Student: The target is a TrfB-related DNA-binding protein from Burkholderia: MTIREINGEATITDAEFKAATERQKTKLGPTSIAAAYSVVVNGERPADVARAMGVSRQLVHRAAKQVRALHLEDKAYPPDWVEARVVAPADMLDRFRDQVERMRRKAMKLIGSE

The starting antibody Fv, numbered sequentially along its heavy (H:) and light (L:) chains, is: VH: EVQLVESGGGLVQPGGSLRLSCAASGFTKNLEIDHWVRQAPGKGLEWVGWIFPVMRRTDYADSVKGRFTISADTSKNTAYLQMNSLRAEDTAVYYCARRYNANIYWGQGTLVTVSS VL: DIQMTQSPSSLSASVGDRVTITCRASQDIGDLLAWYQQKPGKAPKLLIYSADNLASGVPSRFSGSGSGTDFTLTISSLQPEDFATYYCQQEFGSPTTFGQGTKVEIK

Structure prediction before any mutation:
Amino acid sequence: MTIREINGEATITDAEFKAATERQKTKLGPTSIAAAYSVVVNGERPADVARAMGVSRQLVHRAAKQVRALHLEDKAYPPDWVEARVVAPADMLDRFRDQVERMRRKAMKLIGSE
Amino acid sequence: EVQLVESGGGLVQPGGSLRLSCAASGFTKNLEIDHWVRQAPGKGLEWVGWIFPVMRRTDYADSVKGRFTISADTSKNTAYLQMNSLRAEDTAVYYCARRYNANIYWGQGTLVTVSS
Amino acid sequence: DIQMTQSPSSLSASVGDRVTITCRASQDIGDLLAWYQQKPGKAPKLLIYSADNLASGVPSRFSGSGSGTDFTLTISSLQPEDFATYYCQQEFGSPTTFGQGTKVEIK
């Protein structure tokens, strides 16, 4: 396993990106789609993408955040949560996963009742 | 150094078909987005559609949806506009445009005339 | 669809005048707005990208401003070569729509 940035958000697959962006028929513009793809699928840094495309960093962050929120909703997580890769002792990860699942159920139950 | 060249325009009867090409050269980046934009004689610019070749993702103006198809051949660095069921109101100069780095580059255009 | 409304549709001006053209989006498009100049028989030419960034080779008398829904192209001192039609385009949504254009004519 390649160790990634601990505080870095996980990449998603091309198929997951397509599913997240097609489901809503959101009409995201091509610049937003390419910026989000570069960050979310290819794992490029938002600052580098912004420079390469001639757009603001805020735009790149917003586009990536929009796609990540849609992706999290596809997986039944709150859209403002963060998916990340961590390396830790197995028993610590097991307890953490259990806590996350309890929090997810509570959060998604509240979203569903509204 | 960078260049876009449209080709394939001409005269066609209503109901006919035509395929336009947009050949790109001098570009080094592979996450580009290609647009087709048209301009009827004496009129403004009308966006036709775009393609993001990496995902083969396209979208189209309502006026052409179902009749026009955009595709790309990344090995030839070429985008295509397949126009079917052509109508008189499709008469226009057709431009391709590409977002590349901080710029948007345009070809010189190719004229499509749809007339009986 | 995001509608782009330009004002005015046309204007007459003299060399040396300050010219202001506005573009209004029907929803917040951030700063994903481009300005183009087009002369008869020619392809459009990019002037401004991302609302306020001058494209390469464009004279400094051109400037763009705005974000959200209201955008402005300004020509600080109109030159003879600036008589043309100007278009805005948003790239925030799809379709990526153009304004209807503003023709700048000699008075």

Tutor: The structures and outcomes here are all computed predictions about the interface, not measurements.

Student: What does aspartate in place of L:Glu91, in CDR-L3, do?

Tutor: The modelled interaction is about as strong as in the starting design, which remains the reference, meaning the best design so far. Both acids hydrogen-bond to target Thr31, so the shorter one apparently has enough reach. It also rests against target Pro30, without a clear benefit.

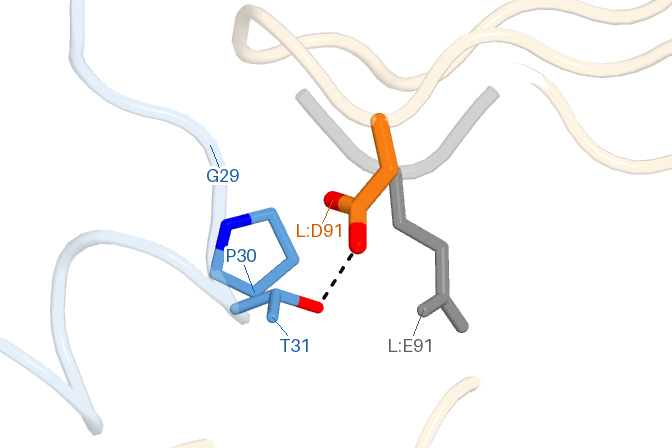
Aspartate (orange) in place of L:Glu91 (gray), with target Gly29, Pro30 and Thr31 (blue). Dashes in these pictures mark polar contacts in a single prediction; the text counts only contacts that most of the models share.

Student: And leucine in place of H:Asp59, in CDR-H2?

Tutor: The modelled interaction gets weaker. The aspartate grazes target Lys27, whereas leucine finds no lasting partner, and L:Thr96 loses contact with target Pro30. An acid may be useful near that lysine, although the replacement also ends a close approach between the positive charges of H:Lys65 and target Lys27.

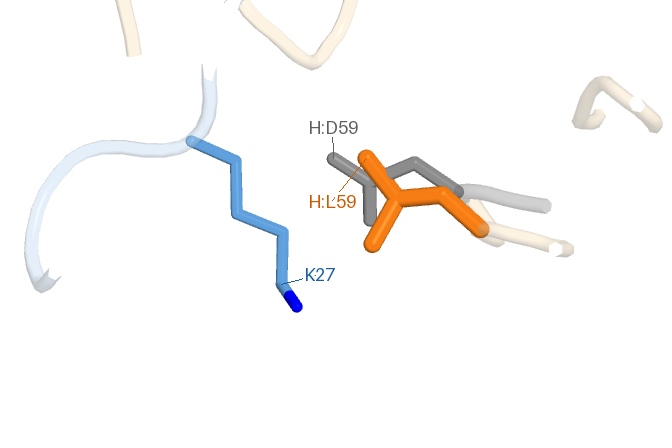
Leucine in place of H:Asp59, with target Lys27.

Student: What about glutamate in place of L:Phe92, in CDR-L3?

Tutor: Predicted strength hardly changes. The backbone hydrogen bond to target Gly29 survives, as it needs no particular side-chain atoms. Glutamate adds a salt bridge to target Arg62, perhaps offset by the cost of drawing charges out of water.

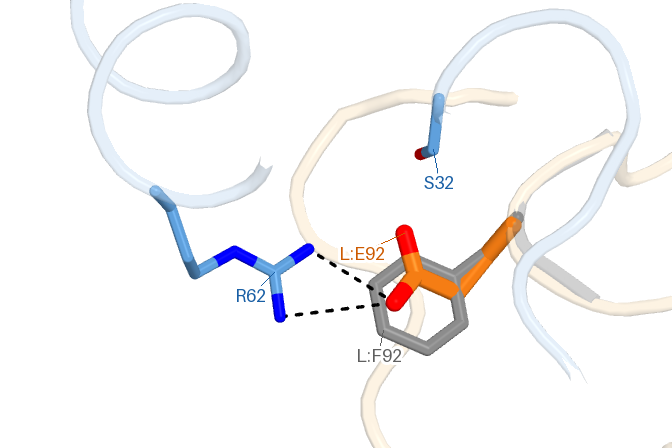
Glutamate in place of L:Phe92, with target Ser32 and Arg62.

Student: Suppose a trial combines methionine in place of H:Leu31, tyrosine in place of H:Phe52 and proline in place of L:Gly93.

Tutor: That weakens the modelled interaction. In CDR-H1, methionine loses leucine's faint contacts with target Ala34, Ser38 and Asn42. In CDR-H2, tyrosine lies against target Ile33, Ala34 and Tyr37 just as phenylalanine does, while the CDR-L3 proline only skims the target. Elsewhere, H:Asn101 gains a backbone hydrogen bond to target Ala52, and L:Ser50 loses its bond to target Gly54. No single replacement can be blamed.

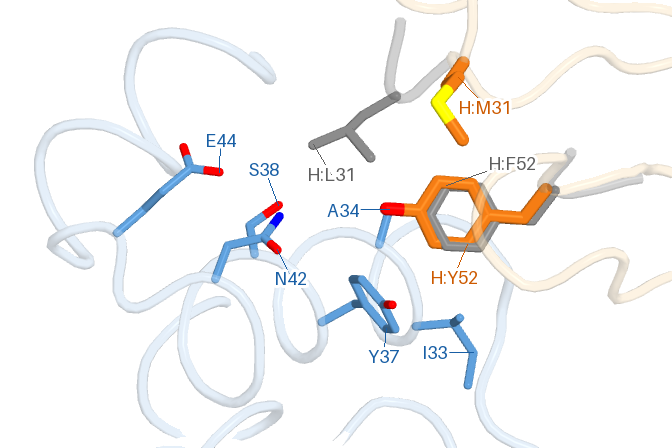
Tyrosine in place of H:Phe52 and methionine in place of H:Leu31, with target Ile33, Ala34, Tyr37, Ser38 and Asn42.

Student: How about glycine in place of L:Ser50, aspartate in place of L:Glu91 and leucine in place of L:Thr96?

Tutor: The modelled interaction stays level with the reference. Glycine removes the CDR-L2 hydrogen bond to the backbone of target Gly54. Aspartate keeps the bond to target Thr31, and both it and leucine sit against target Pro30. Either the serine's bond matters little or the other replacements compensate.

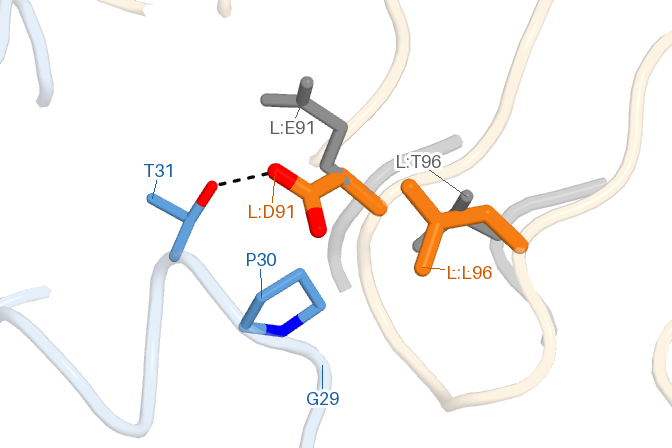
Aspartate in place of L:Glu91 and leucine in place of L:Thr96, with target Gly29, Pro30 and Thr31.

Student: What comes of leucine in place of both H:Ile33 and H:Phe52, with asparagine in place of L:Phe92?

Tutor: A weaker modelled interaction. H:Leu33, in CDR-H1, keeps target Pro30 but loses Ala34. H:Leu52 only brushes target Ile33 and Ala34 and no longer reaches Tyr37, and L:Asn92 loses the backbone bond to target Gly29. Poorer coverage of the target helix is a plausible cause, though the effects cannot be separated.

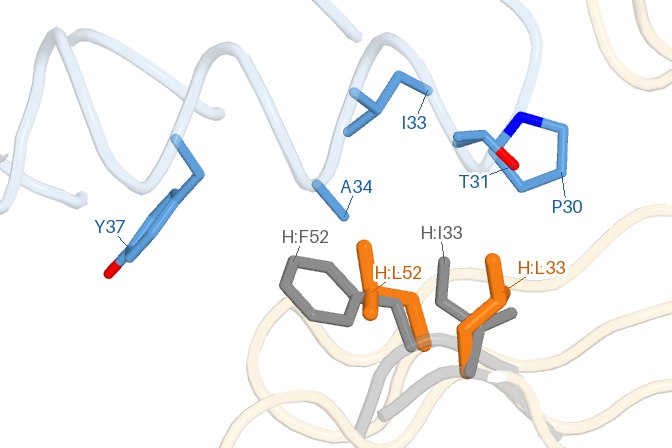
Leucine in place of both H:Phe52 and H:Ile33, with target Pro30, Ile33, Ala34 and Tyr37.

Student: And phenylalanine in place of the framework residue L:Tyr49?

Tutor: There is no appreciable change in predicted strength. Without its hydroxyl, the ring shifts from target Gly54 to Val55. Hydrogen bonds to target Thr31, Met53 and Gly54 disappear, while H:Arg99 meets target Val55 and L:Asp31 forms a salt bridge with target Arg62. The gains and losses seem to cancel.

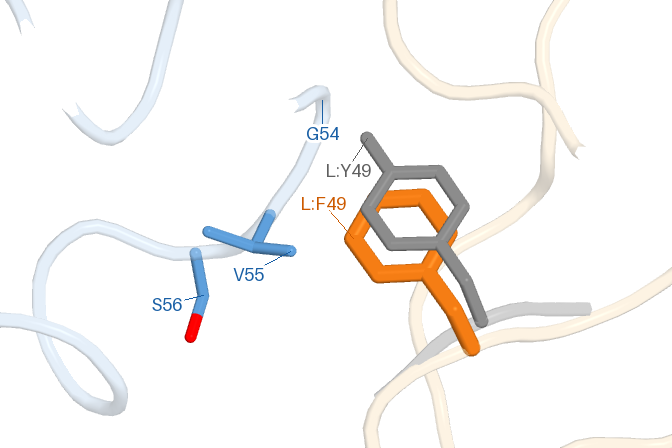
Phenylalanine in place of L:Tyr49, with the old binder laid onto the new pose beside target Gly54, Val55 and Ser56.

Student: What does proline in place of H:Ala102, in CDR-H3, do?

Tutor: The modelled interaction gets stronger, and this design becomes the reference. Like alanine, proline only grazes target Ala52, Met53 and Gly54, so its own contacts do not explain the gain. Its ring restricts the backbone and may steady the loop: neighbouring H:Asn101 now leans on target Met53. Hydrogen bonds involving backbone atoms also appear between H:Met55 and target Lys18 and between L:Asp28 and target Arg62, although H:Phe52 loses target Tyr37.

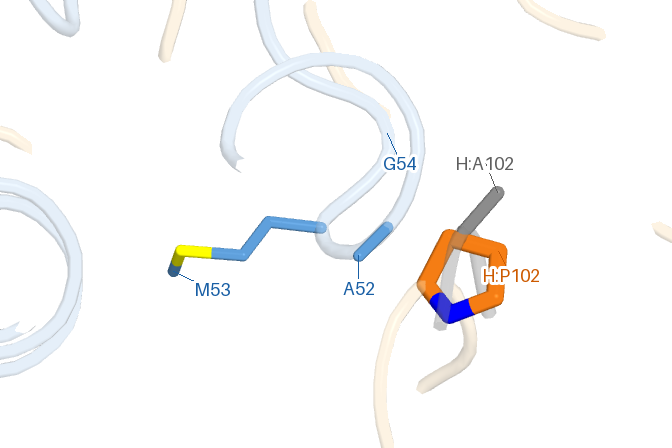
Proline in place of H:Ala102, with target Ala52, Met53 and Gly54.

Student: What about valine in place of H:Met55, alanine in place of H:Pro102 and glycine in place of L:Phe92?

Tutor: Together they leave predicted strength about the same, so the reference keeps its proline. In CDR-H2, valine retains target Phe17 and Tyr37 but gives up Lys18 and Ile33. Glycine loses phenylalanine's contacts with target Leu28, Leu59 and Arg62, plus the hydrogen bonds to Gly29 and Ser32. New contacts may compensate, as H:Leu31 and H:Phe52 meet target Tyr37 and H:Ile33 meets target Ala34.

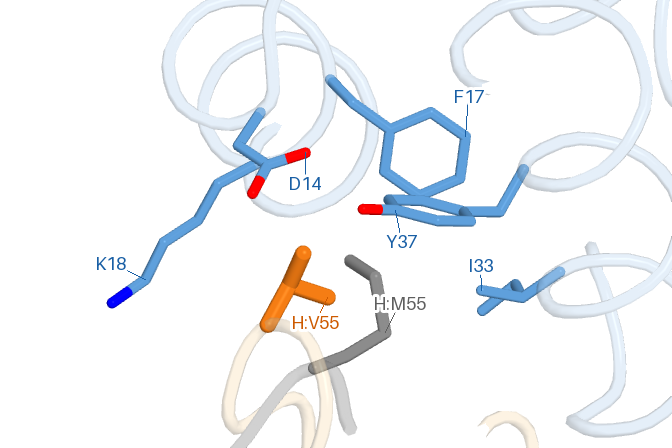
Valine in place of H:Met55, with target Asp14, Phe17, Lys18, Ile33 and Tyr37.

Student: How does valine in place of H:Leu31 fare?

Tutor: It makes the modelled interaction weaker. Leucine lightly touches target Ala34 and Ser38, and the shorter valine holds no steady contact. Farther away, L:Asp28 lets go of target Arg62 and H:Arg99 of target Thr31, while H:Phe52 and H:Arg57 gain contacts. The cost may come from this wider rearrangement.

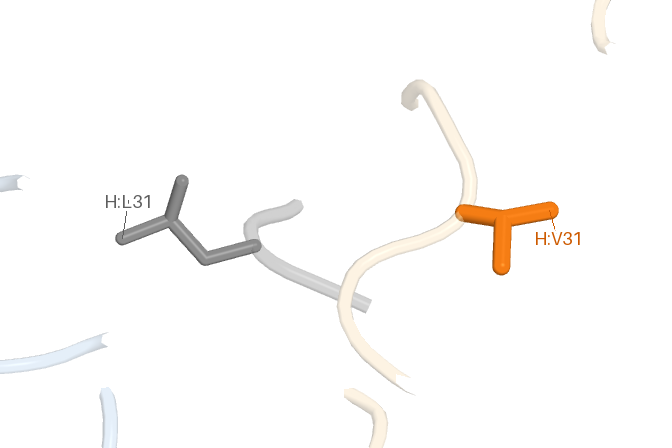
Valine in place of H:Leu31, with the old binder laid onto the new pose and no target residue close enough to draw.

Student: Take valine in place of H:Met55, glutamine in place of H:Arg99 and threonine in place of L:Gly93.

Tutor: The modelled interaction strengthens, and all three pass into the reference. Valine nestles against target Asp14, Phe17, Lys18 and Tyr37, giving up Ile33 and the hydrogen bond to Lys18. In CDR-H3, glutamine hydrogen-bonds to target Thr31, where arginine rests against that residue and bonds to the backbone of target Met53. Threonine, like glycine, only skims target Lys27 to Gly29.

Elsewhere, H:Leu31 and H:Phe52 close in on target Tyr37 and H:His35 on target Pro30, though some contacts go, including H:Arg57's bond to target Thr21. Shorter side chains at H:55 and H:99 may let the surfaces fit more closely, but the credit belongs to the combination.

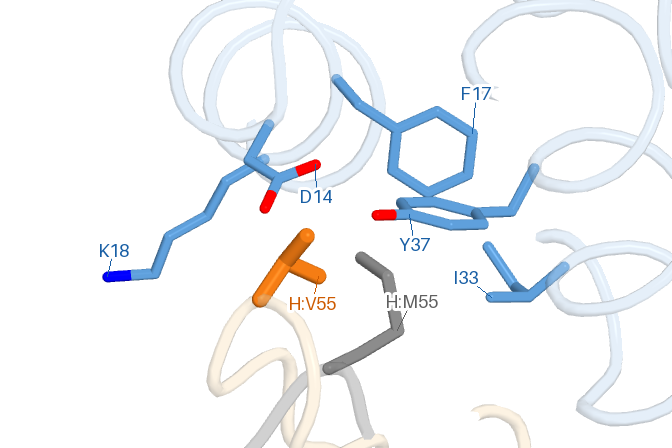
Valine in place of H:Met55, with target Asp14, Phe17, Lys18, Ile33 and Tyr37.

Student: What of leucine in place of H:Asn101, aspartate in place of L:Glu91 and valine in place of L:Thr96?

Tutor: Predicted strength holds roughly steady. Leucine keeps target Met53 and adds Thr31, aspartate adds target Pro30 and a bond to the Thr31 backbone, and valine takes over threonine's contact with target Pro30. Meanwhile H:Pro102 loses target Met53. Extra contacts need not add up to a better design.

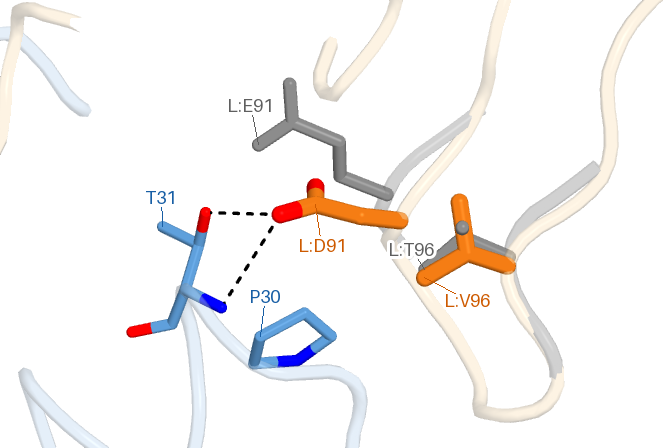
Aspartate in place of L:Glu91 and valine in place of L:Thr96, with target Pro30 and Thr31.

Student: And leucine in place of H:Asp59, isoleucine in place of L:Phe92 and glutamate in place of L:Ser94?

Tutor: The modelled interaction comes out weaker. Isoleucine loses the backbone bond to target Gly29, while glutamate preserves serine's backbone bond to target Lys27. Neither residue at H:59 has a steady target contact here. That leucine is unfavorable alone in the earlier trial, so it may contribute again.

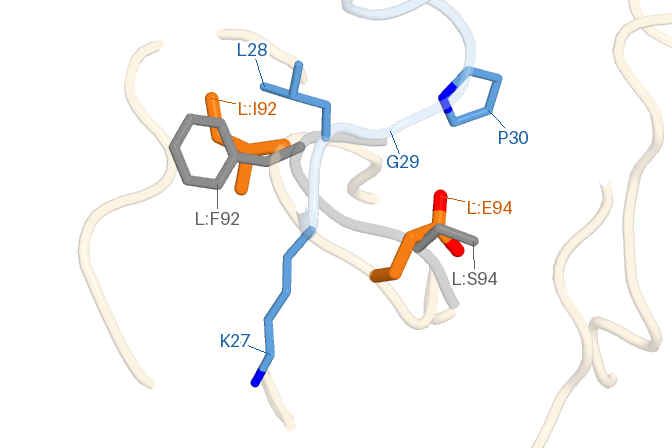
Glutamate in place of L:Ser94 and isoleucine in place of L:Phe92, with target Lys27, Leu28, Gly29 and Pro30.

Student: What happens with asparagine in place of H:Phe52?

Tutor: The modelled interaction gets far weaker. Phenylalanine presses against target Ile33 and Tyr37, whereas asparagine merely brushes Ala34. H:Leu31 also loses target Tyr37, and H:Val55 loses target Asp14 and Lys18. A small polar side chain probably cannot cover this hydrophobic patch or support the contacts around it.

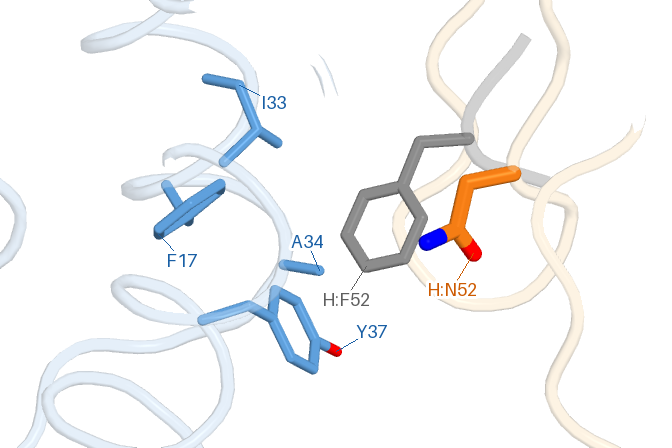
Asparagine in place of H:Phe52, with target Phe17, Ile33, Ala34 and Tyr37.

Student: How about leucine in place of H:His35, tyrosine in place of H:Val55 and alanine in place of L:Tyr49?

Tutor: Predicted strength falls sharply, and the binder cannot be placed reliably on the target. In the reference, H:His35 of CDR-H1 meets target Pro30, H:Val55 sits among target Asp14, Phe17, Lys18 and Tyr37, and L:Tyr49 covers target Gly54. Tyrosine might crowd the valine's site and alanine might leave a gap, but without trustworthy new contacts these are guesses.

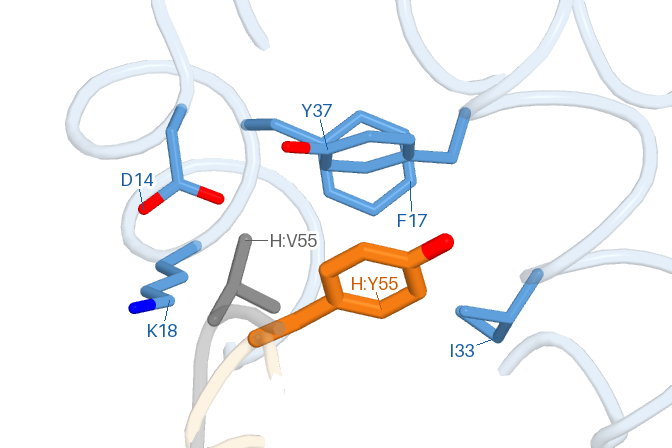
Tyrosine in place of H:Val55, with target Asp14, Phe17, Lys18, Ile33 and Tyr37.

Student: And serine in place of H:Arg56, in CDR-H2?

Tutor: The modelled interaction is much the same. Arginine scarcely reaches target Lys18, and with serine a backbone hydrogen bond forms to it. Neither that bond nor removing a positive charge near the lysine brings a clear advantage.

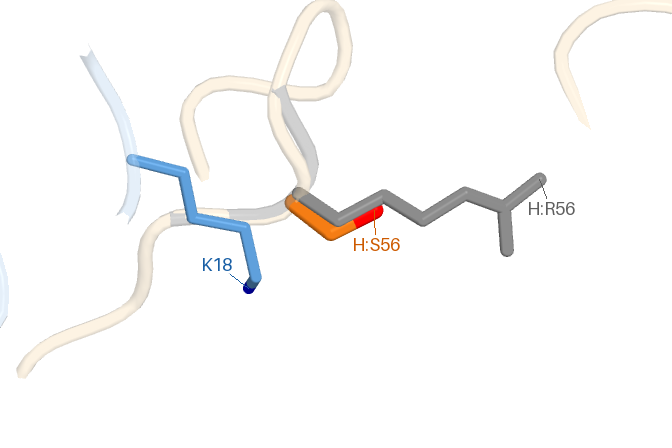
Serine in place of H:Arg56, with target Lys18.

Student: What does valine in place of L:Thr96 do alone?

Tutor: It leaves predicted strength essentially unchanged. These similarly shaped side chains both rest on target Pro30, suggesting that the hydroxyl is dispensable. L:Glu91 gains a bond to the backbone of target Thr31, but the reference stands.

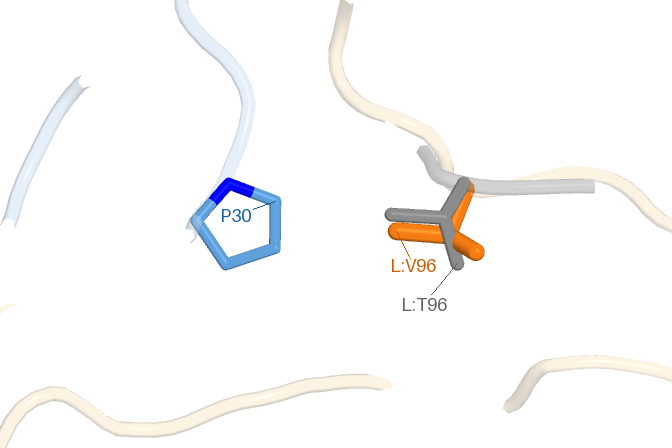
Valine in place of L:Thr96, with target Pro30.

Student: Which design is best overall?

Tutor: The one with valine in place of H:Met55, glutamine in place of H:Arg99, proline in place of H:Ala102 and threonine in place of L:Gly93. Its modelled interaction is far stronger than the starting design's, and its interface is predicted with moderate confidence.

Its sequence is: VH: EVQLVESGGGLVQPGGSLRLSCAASGFTKNLEIDHWVRQAPGKGLEWVGWIFPVVRRTDYADSVKGRFTISADTSKNTAYLQMNSLRAEDTAVYYCARQYNPNIYWGQGTLVTVSS VL: DIQMTQSPSSLSASVGDRVTITCRASQDIGDLLAWYQQKPGKAPKLLIYSADNLASGVPSRFSGSGSGTDFTLTISSLQPEDFATYYCQQEFTSPTTFGQGTKVEIK

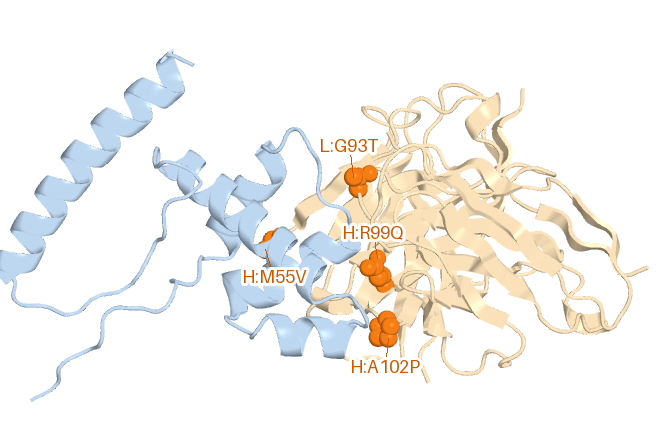
The whole final complex, with the target pale blue, the binder pale orange and the side chains that differ from the start as orange spheres.

Student: So what does this target want from a binder?

Tutor: The predictions favor hydrophobic cover over target Pro30, Ile33 and Tyr37. Phenylalanine at H:52 has the clearest support, working alongside H:Leu31, H:Ile33, H:His35, H:Trp50 and H:Val54. Proline at H:102, beside target Met53, helps on its own. Compact valine at H:55 and glutamine at H:99, a hydrogen-bonding partner for target Thr31, are favored in combination with threonine at L:93.

The light chain is more tolerant. Either acid at L:91 can bond to target Thr31, and threonine or valine at L:96 suits target Pro30. The backbones of L:92 and L:94 pair with target Gly29 and Lys27, while L:Leu32 covers target Leu59, and L:Tyr49 and L:Ser50 meet target Gly54.

The predictions argue against a small polar residue at H:52, shortening H:Leu31 to valine, and exchanging the acid at H:59 for leucine. They also strongly disfavor a bulky ring at H:55 combined with the loss of the rings at H:35 and L:49. An added salt bridge or hydrogen bond is not enough by itself to expect stronger binding.